Substitutions in a minibinder against Arabidopsis Glutaredoxin-C13

Target, Glutaredoxin-C13 from Arabidopsis thaliana: MDKVMRMSSEKGVVIFTKSSCCLCYAVQILFRDLRVQPTIHEIDNDPDCREIEKALLRLGCSTAVPAVFVGGKLVGSTNEVMSLHLSGSLVPLIKPYQSILY

Starting binder, 86 residues: SPFEEAMREFEEVIEDYVREKREREPEADAEEIRRKYRIFFRMIADLALKGPEAHLEEQIEMLPEYGFSPEQVERVRRIAYRLRNQ

A model of the two together, with the target as the first chain:
Amino acid sequence: MDKVMRMSSEKGVVIFTKSSCCLCYAVQILFRDLRVQPTIHEIDNDPDCREIEKALLRLGCSTAVPAVFVGGKLVGSTNEVMSLHLSGSLVPLIKPYQSILY
Amino acid sequence: SPFEEAMREFEEVIEDYVREKREREPEADAEEIRRKYRIFFRMIADLALKGPEAHLEEQIEMLPEYGFSPEQVERVRRIAYRLRNQ
């Protein structure tokens, strides 16, 4: 739990991923298209992978990956992120972290 | 490629949706709408190729909430499953 809280509290958009996860890739592309460079934590290379997964599920993520945090707060997994995107609520949430020079 | 062809067909669905949306809301930002759904349909294509069917269906079923007609949703489903079953 403490490791996930530290990793997720990094500034901006933080995404926990696995290397073969197609939904993780799609979510990363979404943020890059929205002019945000997310911090990626690829957990399948971490010796604590199982504990990180358990912690993410305890925090309320519907799947362990992708898990998206904005400004240290859990947004959710793919369904939650895409719902915010399609409703137009995602951009206001990430605006403080967008690149102005795009 | 089959992926590129699917994306072209998705663009046709987007243009149909944009036309209908702008008939009712002439002030709608067509480029913002195109960008929004292009991103979404890229995810649909990726799920069709590599993802579980349940995830693919979950994402397709979001579309009616945002004003896609049943016919447009079925067009999306047909494109996705053609890509999946290649």

The site was a largely helical face of the target, combining hydrophobic Leu23, Ala26, Ile29, Leu30, Met82 and Leu86 with polar Asp33, Asn79, Ser83, His85 and Ser87. The binder met it with its second and third helices. All structures and outcomes here were computed, not measured. Each round applied binder substitutions to the reference, the best design up to that point.

Round 1 tried I39W and L47W, and predicted affinity was far lower than the reference's. On the binder's second helix, Ile39 had rested against target Leu30, Asp33 and His85, and Leu47 against Leu23. No reliable pose emerged, perhaps because two bulky indoles could not be accommodated.

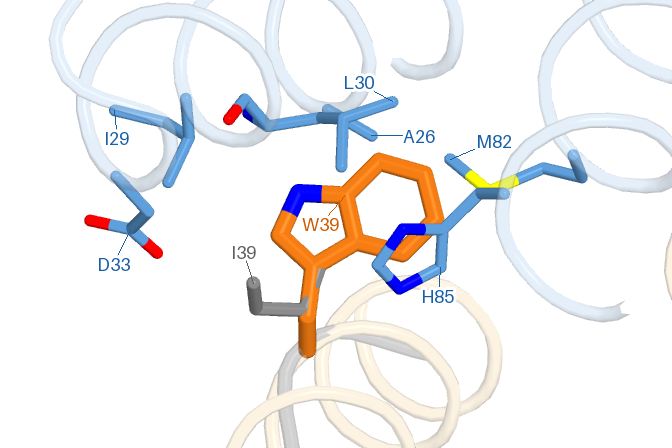
I39W laid onto the earlier pose near target Leu30, Asp33 and His85, with the old side chain gray, the new one orange and target residues blue. In every panel, a dashed line is a polar contact in that particular model; the description keeps to bonds found in a majority of the models.

In round 2, Y37V with Q59R was predicted to underperform the reference badly. Binder Tyr37 had covered target Leu86, and Gln59, on the third helix, had hydrogen-bonded to Asn79. The variant could not be placed with confidence, leaving the cause open.

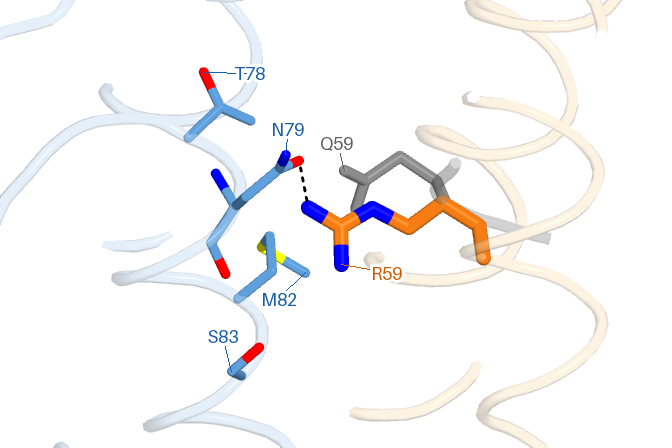
Q59R beside target Thr78, Asn79, Met82 and Ser83.

Round 3, F40L with Y66Q, gave a loss in computed binding. Binder Leu40 kept phenylalanine's contact with target Leu86 and added Met82. Gln66 still touched Leu86 but lacked the tyrosine's Ser87 contact and its hydrogen bond to the Ser83 backbone. Either lost ring could have mattered.

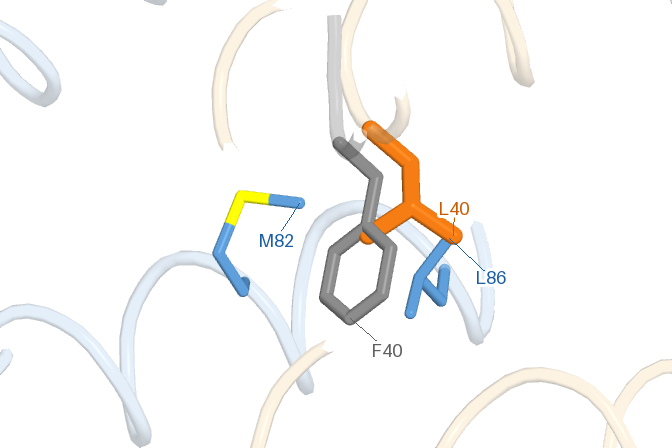
F40L beside target Met82 and Leu86.

The round 4 sequence, containing M43Q and Y66F, was expected to bind more loosely. Binder Gln43 met target Ala26 and Met82 as methionine had, but brought a polar amide to nonpolar neighbors. Phe66 kept its packing on Leu86 and Ser87 without the bond to Ser83.

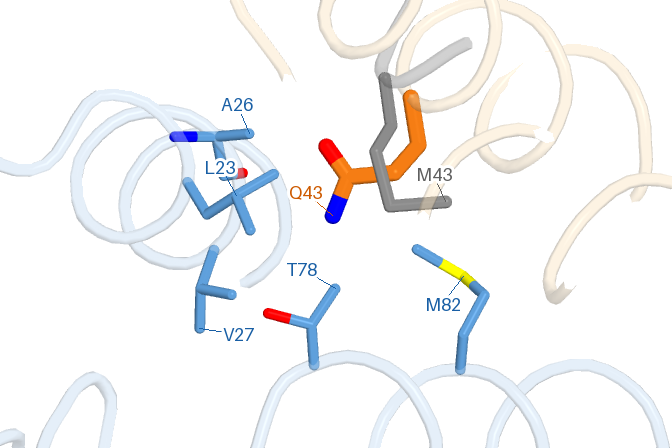
M43Q among target Leu23, Ala26, Val27, Thr78 and Met82.

When Y66F was modeled alone in round 5, the complex was essentially unaffected. The hydroxyl's bond to target Ser83 therefore seemed dispensable, which pointed to M43Q as the liability in round 4. The starting design remained the reference.

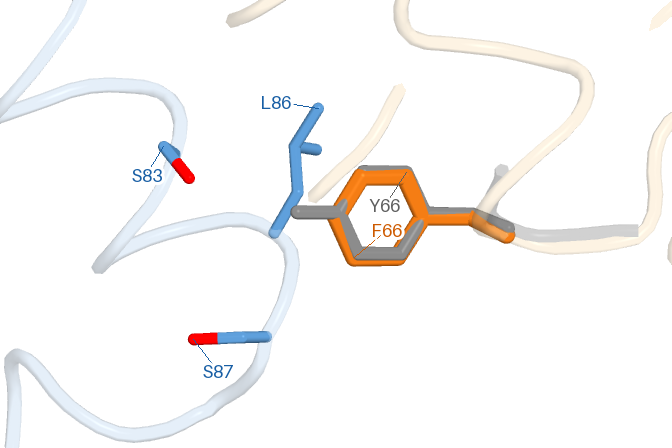
Y66F beside target Ser83, Leu86 and Ser87.

Round 6 paired F40L with Y66G, and predicted affinity fell steeply. Both binder rings had lain against target Leu86, and without them no dependable pose was found. Glycine could also have loosened the third helix.

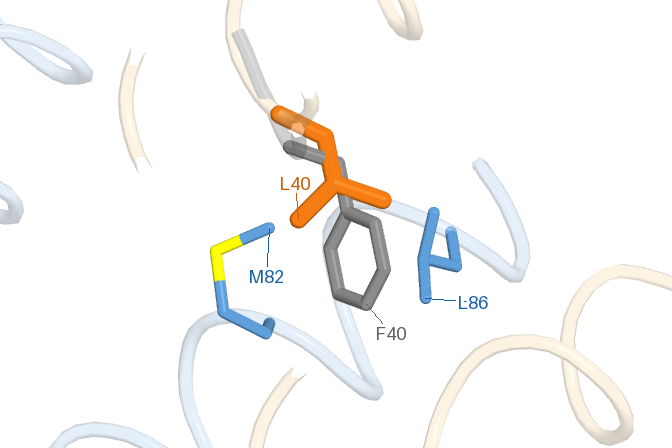
F40L near target Met82 and Leu86.

In round 7, K36R with H55D far outperformed the reference in the prediction and replaced it. Like the lysine, binder Arg36 packed against target His85 and Leu86, hydrogen-bonding to His85 through backbone and to the Leu86 backbone. Asp55 touched Leu23 as histidine had. These unchanged contacts did not explain the gain.

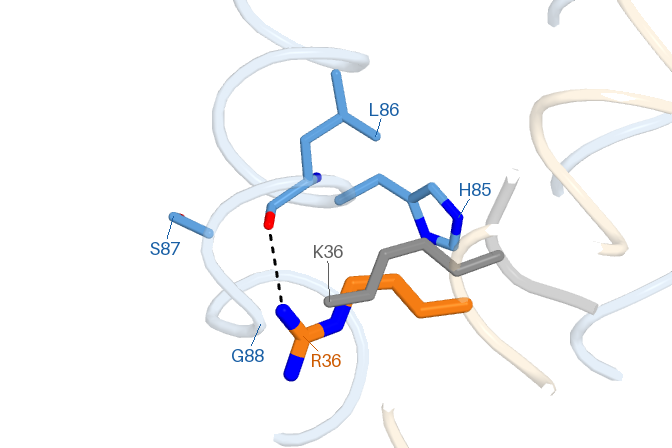
K36R beside target His85, Leu86, Ser87 and Gly88.

Round 8 combined R36T, K50D and Q59I for a predicted loss. Binder Thr36 kept its packing but lost the bond to the target's Leu86 backbone, and Ile59 could not hydrogen-bond to Asn79. Asp50, like the lysine, only grazed the target. The missing polar links probably outweighed new packing on target Leu34 and Val27.

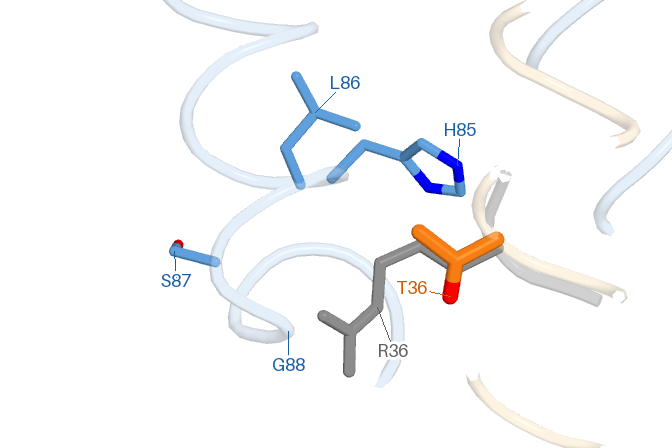
R36T beside target His85, Leu86, Ser87 and Gly88.

The round 9 sequence, with F40N, K50W and E58A, was expected to bind far more loosely. Binder Trp50 reached target Cys22, but Asn40 set an amide against hydrophobic Met82 and Leu86, and Ala58 gave up glutamate's hydrogen bond to Asn79. The pose shifted, breaking binder Arg36's bond to Leu86 and a salt bridge the reference had between binder Arg42 and target Asp33.

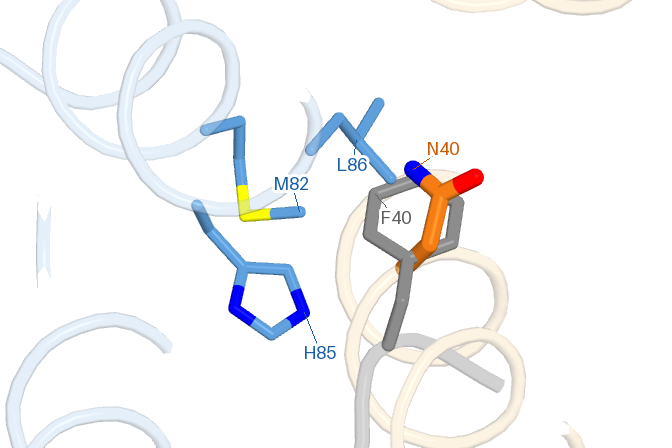
F40N beside target Met82, His85 and Leu86.

When R36Y, F40Y and Y66H were modeled in round 10, the complex was strongly destabilized. All three binder positions had surrounded target Leu86, so altered shape and polarity there might have been responsible, but the pose was too uncertain to tell.

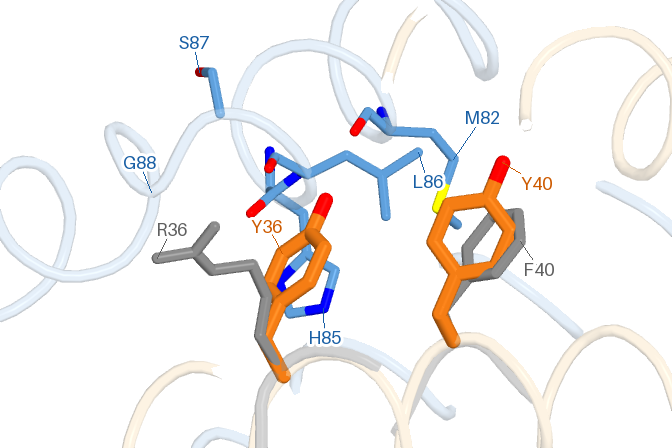
R36Y and F40Y laid onto the earlier pose near target Met82, His85 and Leu86.

Round 11 tested R42Q alone, and predicted affinity was lower. Binder Arg42 had paired with target Asp33, whereas the shorter, neutral glutamine hardly reached it. This suggested that the salt bridge contributed.

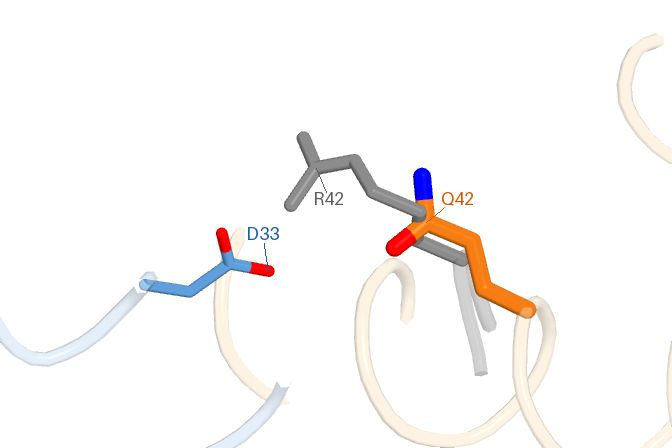
R42Q beside target Asp33.

In round 12, I39F with F40V was predicted to fall far short of the reference. Binder Ile39 had lain against target Asp33 and His85, and Phe40 against Leu86. Enlarging one and shrinking its neighbor may have spoiled the fit, though no trustworthy pose was available to check.

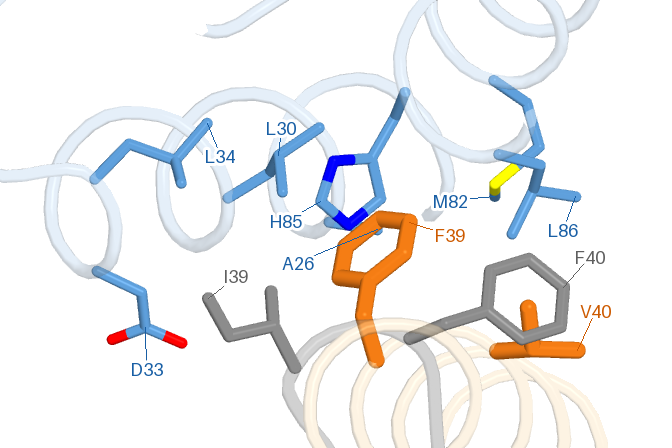
I39F and F40V near target Leu30, Asp33, His85 and Leu86.

Round 13 brought R36H, R42V and D55E, and a large loss in computed binding. The binder gave up both arginines, which had engaged target Leu86 and Asp33, and lengthened the acid beside Leu23. Valine could not form a salt bridge, but the unresolved pose prevented dividing the blame.

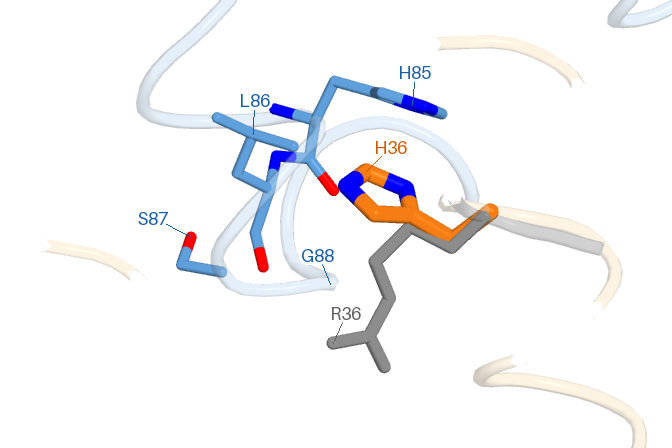
R36H laid onto the earlier pose near target His85, Leu86, Ser87 and Gly88.

The round 14 sequence, containing K50Y and D55T, was expected to bind much less tightly. Binder Tyr50 only brushed target Tyr25, Thr55 still touched Leu23, and Glu58 lost its packing on Asn79. Such small contact changes did not account for the drop, though both substitutions removed a charge.

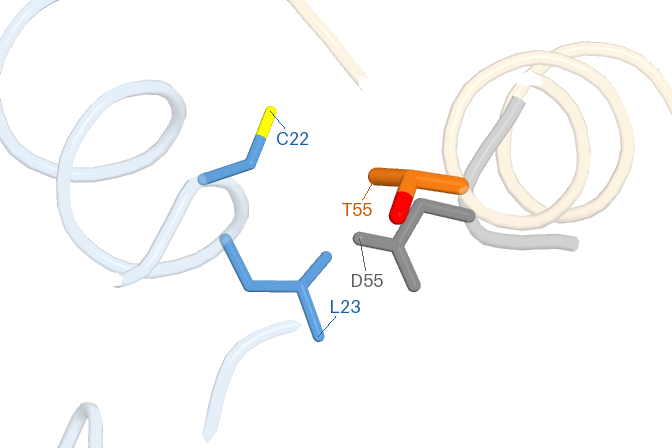
D55T beside target Cys22 and Leu23.

Modeling R42I, M43Q and Y66F in round 15 greatly destabilized the complex. No credible pose remained. The result was consistent with earlier rounds, since the binder lost its charged partner for target Asp33 and again carried an amide at the position facing Ala26 and Met82.

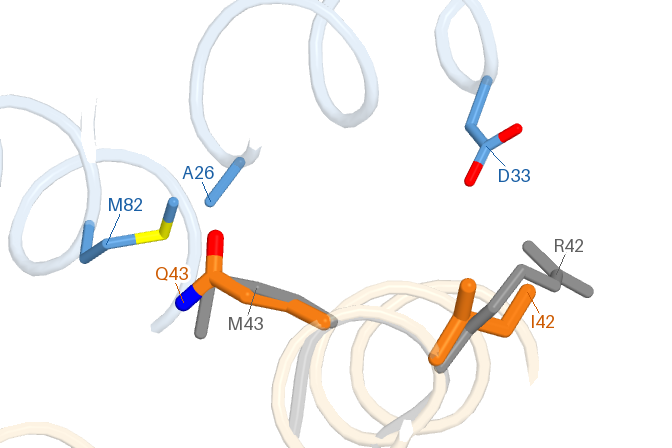
M43Q and R42I laid onto the earlier pose near target Ala26, Asp33 and Met82.

Round 16 tested M43F alone, and predicted affinity was higher. Binder Met43 had touched target Ala26 and Met82, while phenylalanine also reached Val27, Leu30 and Thr78. The ring apparently filled this mostly nonpolar pocket better, and the variant became the reference.

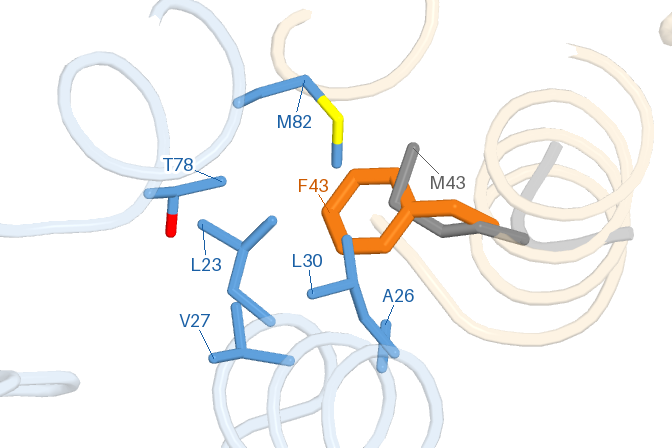
M43F among target Ala26, Val27, Leu30, Thr78 and Met82.

In round 17, R22L, D46I and Y66F together were predicted to outperform the reference, and all were kept. Binder Asp46 had only skimmed target Tyr25, Ala26 and Ile29, whereas isoleucine packed against all three. Phe66 retained Leu86 and Ser87, and position 22, on the first helix, had no lasting target contact before or after. The new hydrophobic packing was a plausible cause, but was not isolated.

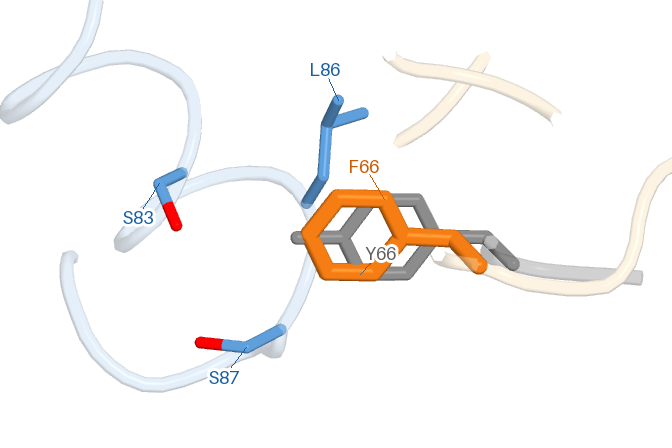
Y66F beside target Ser83, Leu86 and Ser87.

Round 18, R35N with F66G, was a wash in computed binding, and neither was kept. Binder position 35 had no stable target contact in either form. Gly66 lost the packing on target Leu86 and Ser87, and binder Met62 also left Leu86. The ring thus seemed dispensable in this background, perhaps because other contacts now sufficed.

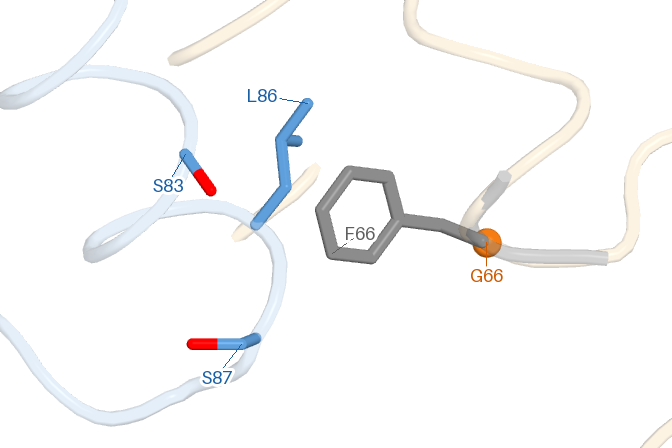
F66G beside target Ser83, Leu86 and Ser87.

The round 19 sequence, containing R36W, was expected to bind more loosely. Binder Trp36 kept arginine's contacts with target His85 and Gly88 but lost both the packing and the hydrogen bond at Leu86. A rigid indole seemed unable to replace a long, flexible donor.

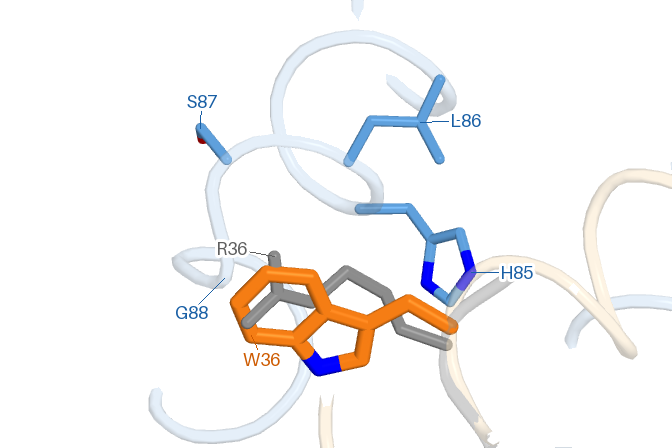
R36W beside target His85, Leu86, Ser87 and Gly88.

The best design came from round 17 and carried R22L, K36R, M43F, D46I, H55D and Y66F. It had a confidently modeled interface and was predicted to bind far better than the start.

Final binder: SPFEEAMREFEEVIEDYVREKLEREPEADAEEIRRRYRIFFRFIAILALKGPEADLEEQIEMLPEFGFSPEQVERVRRIAYRLRNQ

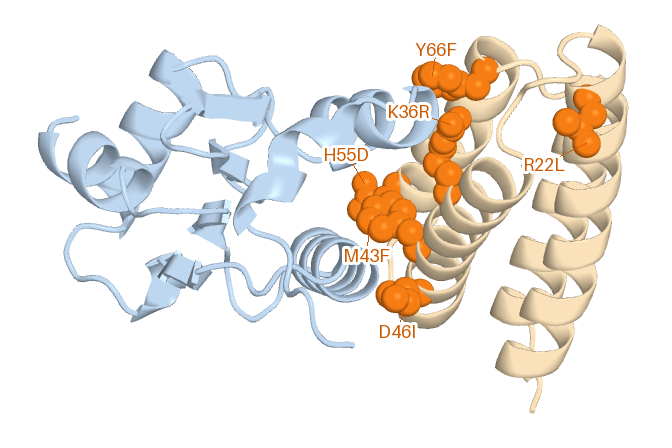
The final complex, with the target pale blue, the binder pale orange and side chains that differ from the start as orange spheres.

Overall, the predictions favored a hydrophobic center with specific polar contacts around it. Binder position 43 did best as phenylalanine, against target Ala26, Val27, Leu30, Thr78 and Met82. Flanking it were binder Ile46 on target Tyr25, Ala26 and Ile29, Ile39 on Leu30 and Leu34, and Phe40 and Met62 on Met82 and Leu86. At the edges, the models favored binder Arg36 bonding to the target's Leu86 backbone and Arg42 pairing with Asp33. Binder Asp55 near target Leu23, and Glu58 and Gln59 bonding to Asn79, had support only from combined substitutions, while position 66 appeared more tolerant.

The clearest things to avoid were a polar amide at binder position 43, loss of the positive charge at 42 and tryptophan at 36. Aromatics at 39 and replacements for Phe40 also appeared only in variants predicted to bind worse, though always alongside other changes.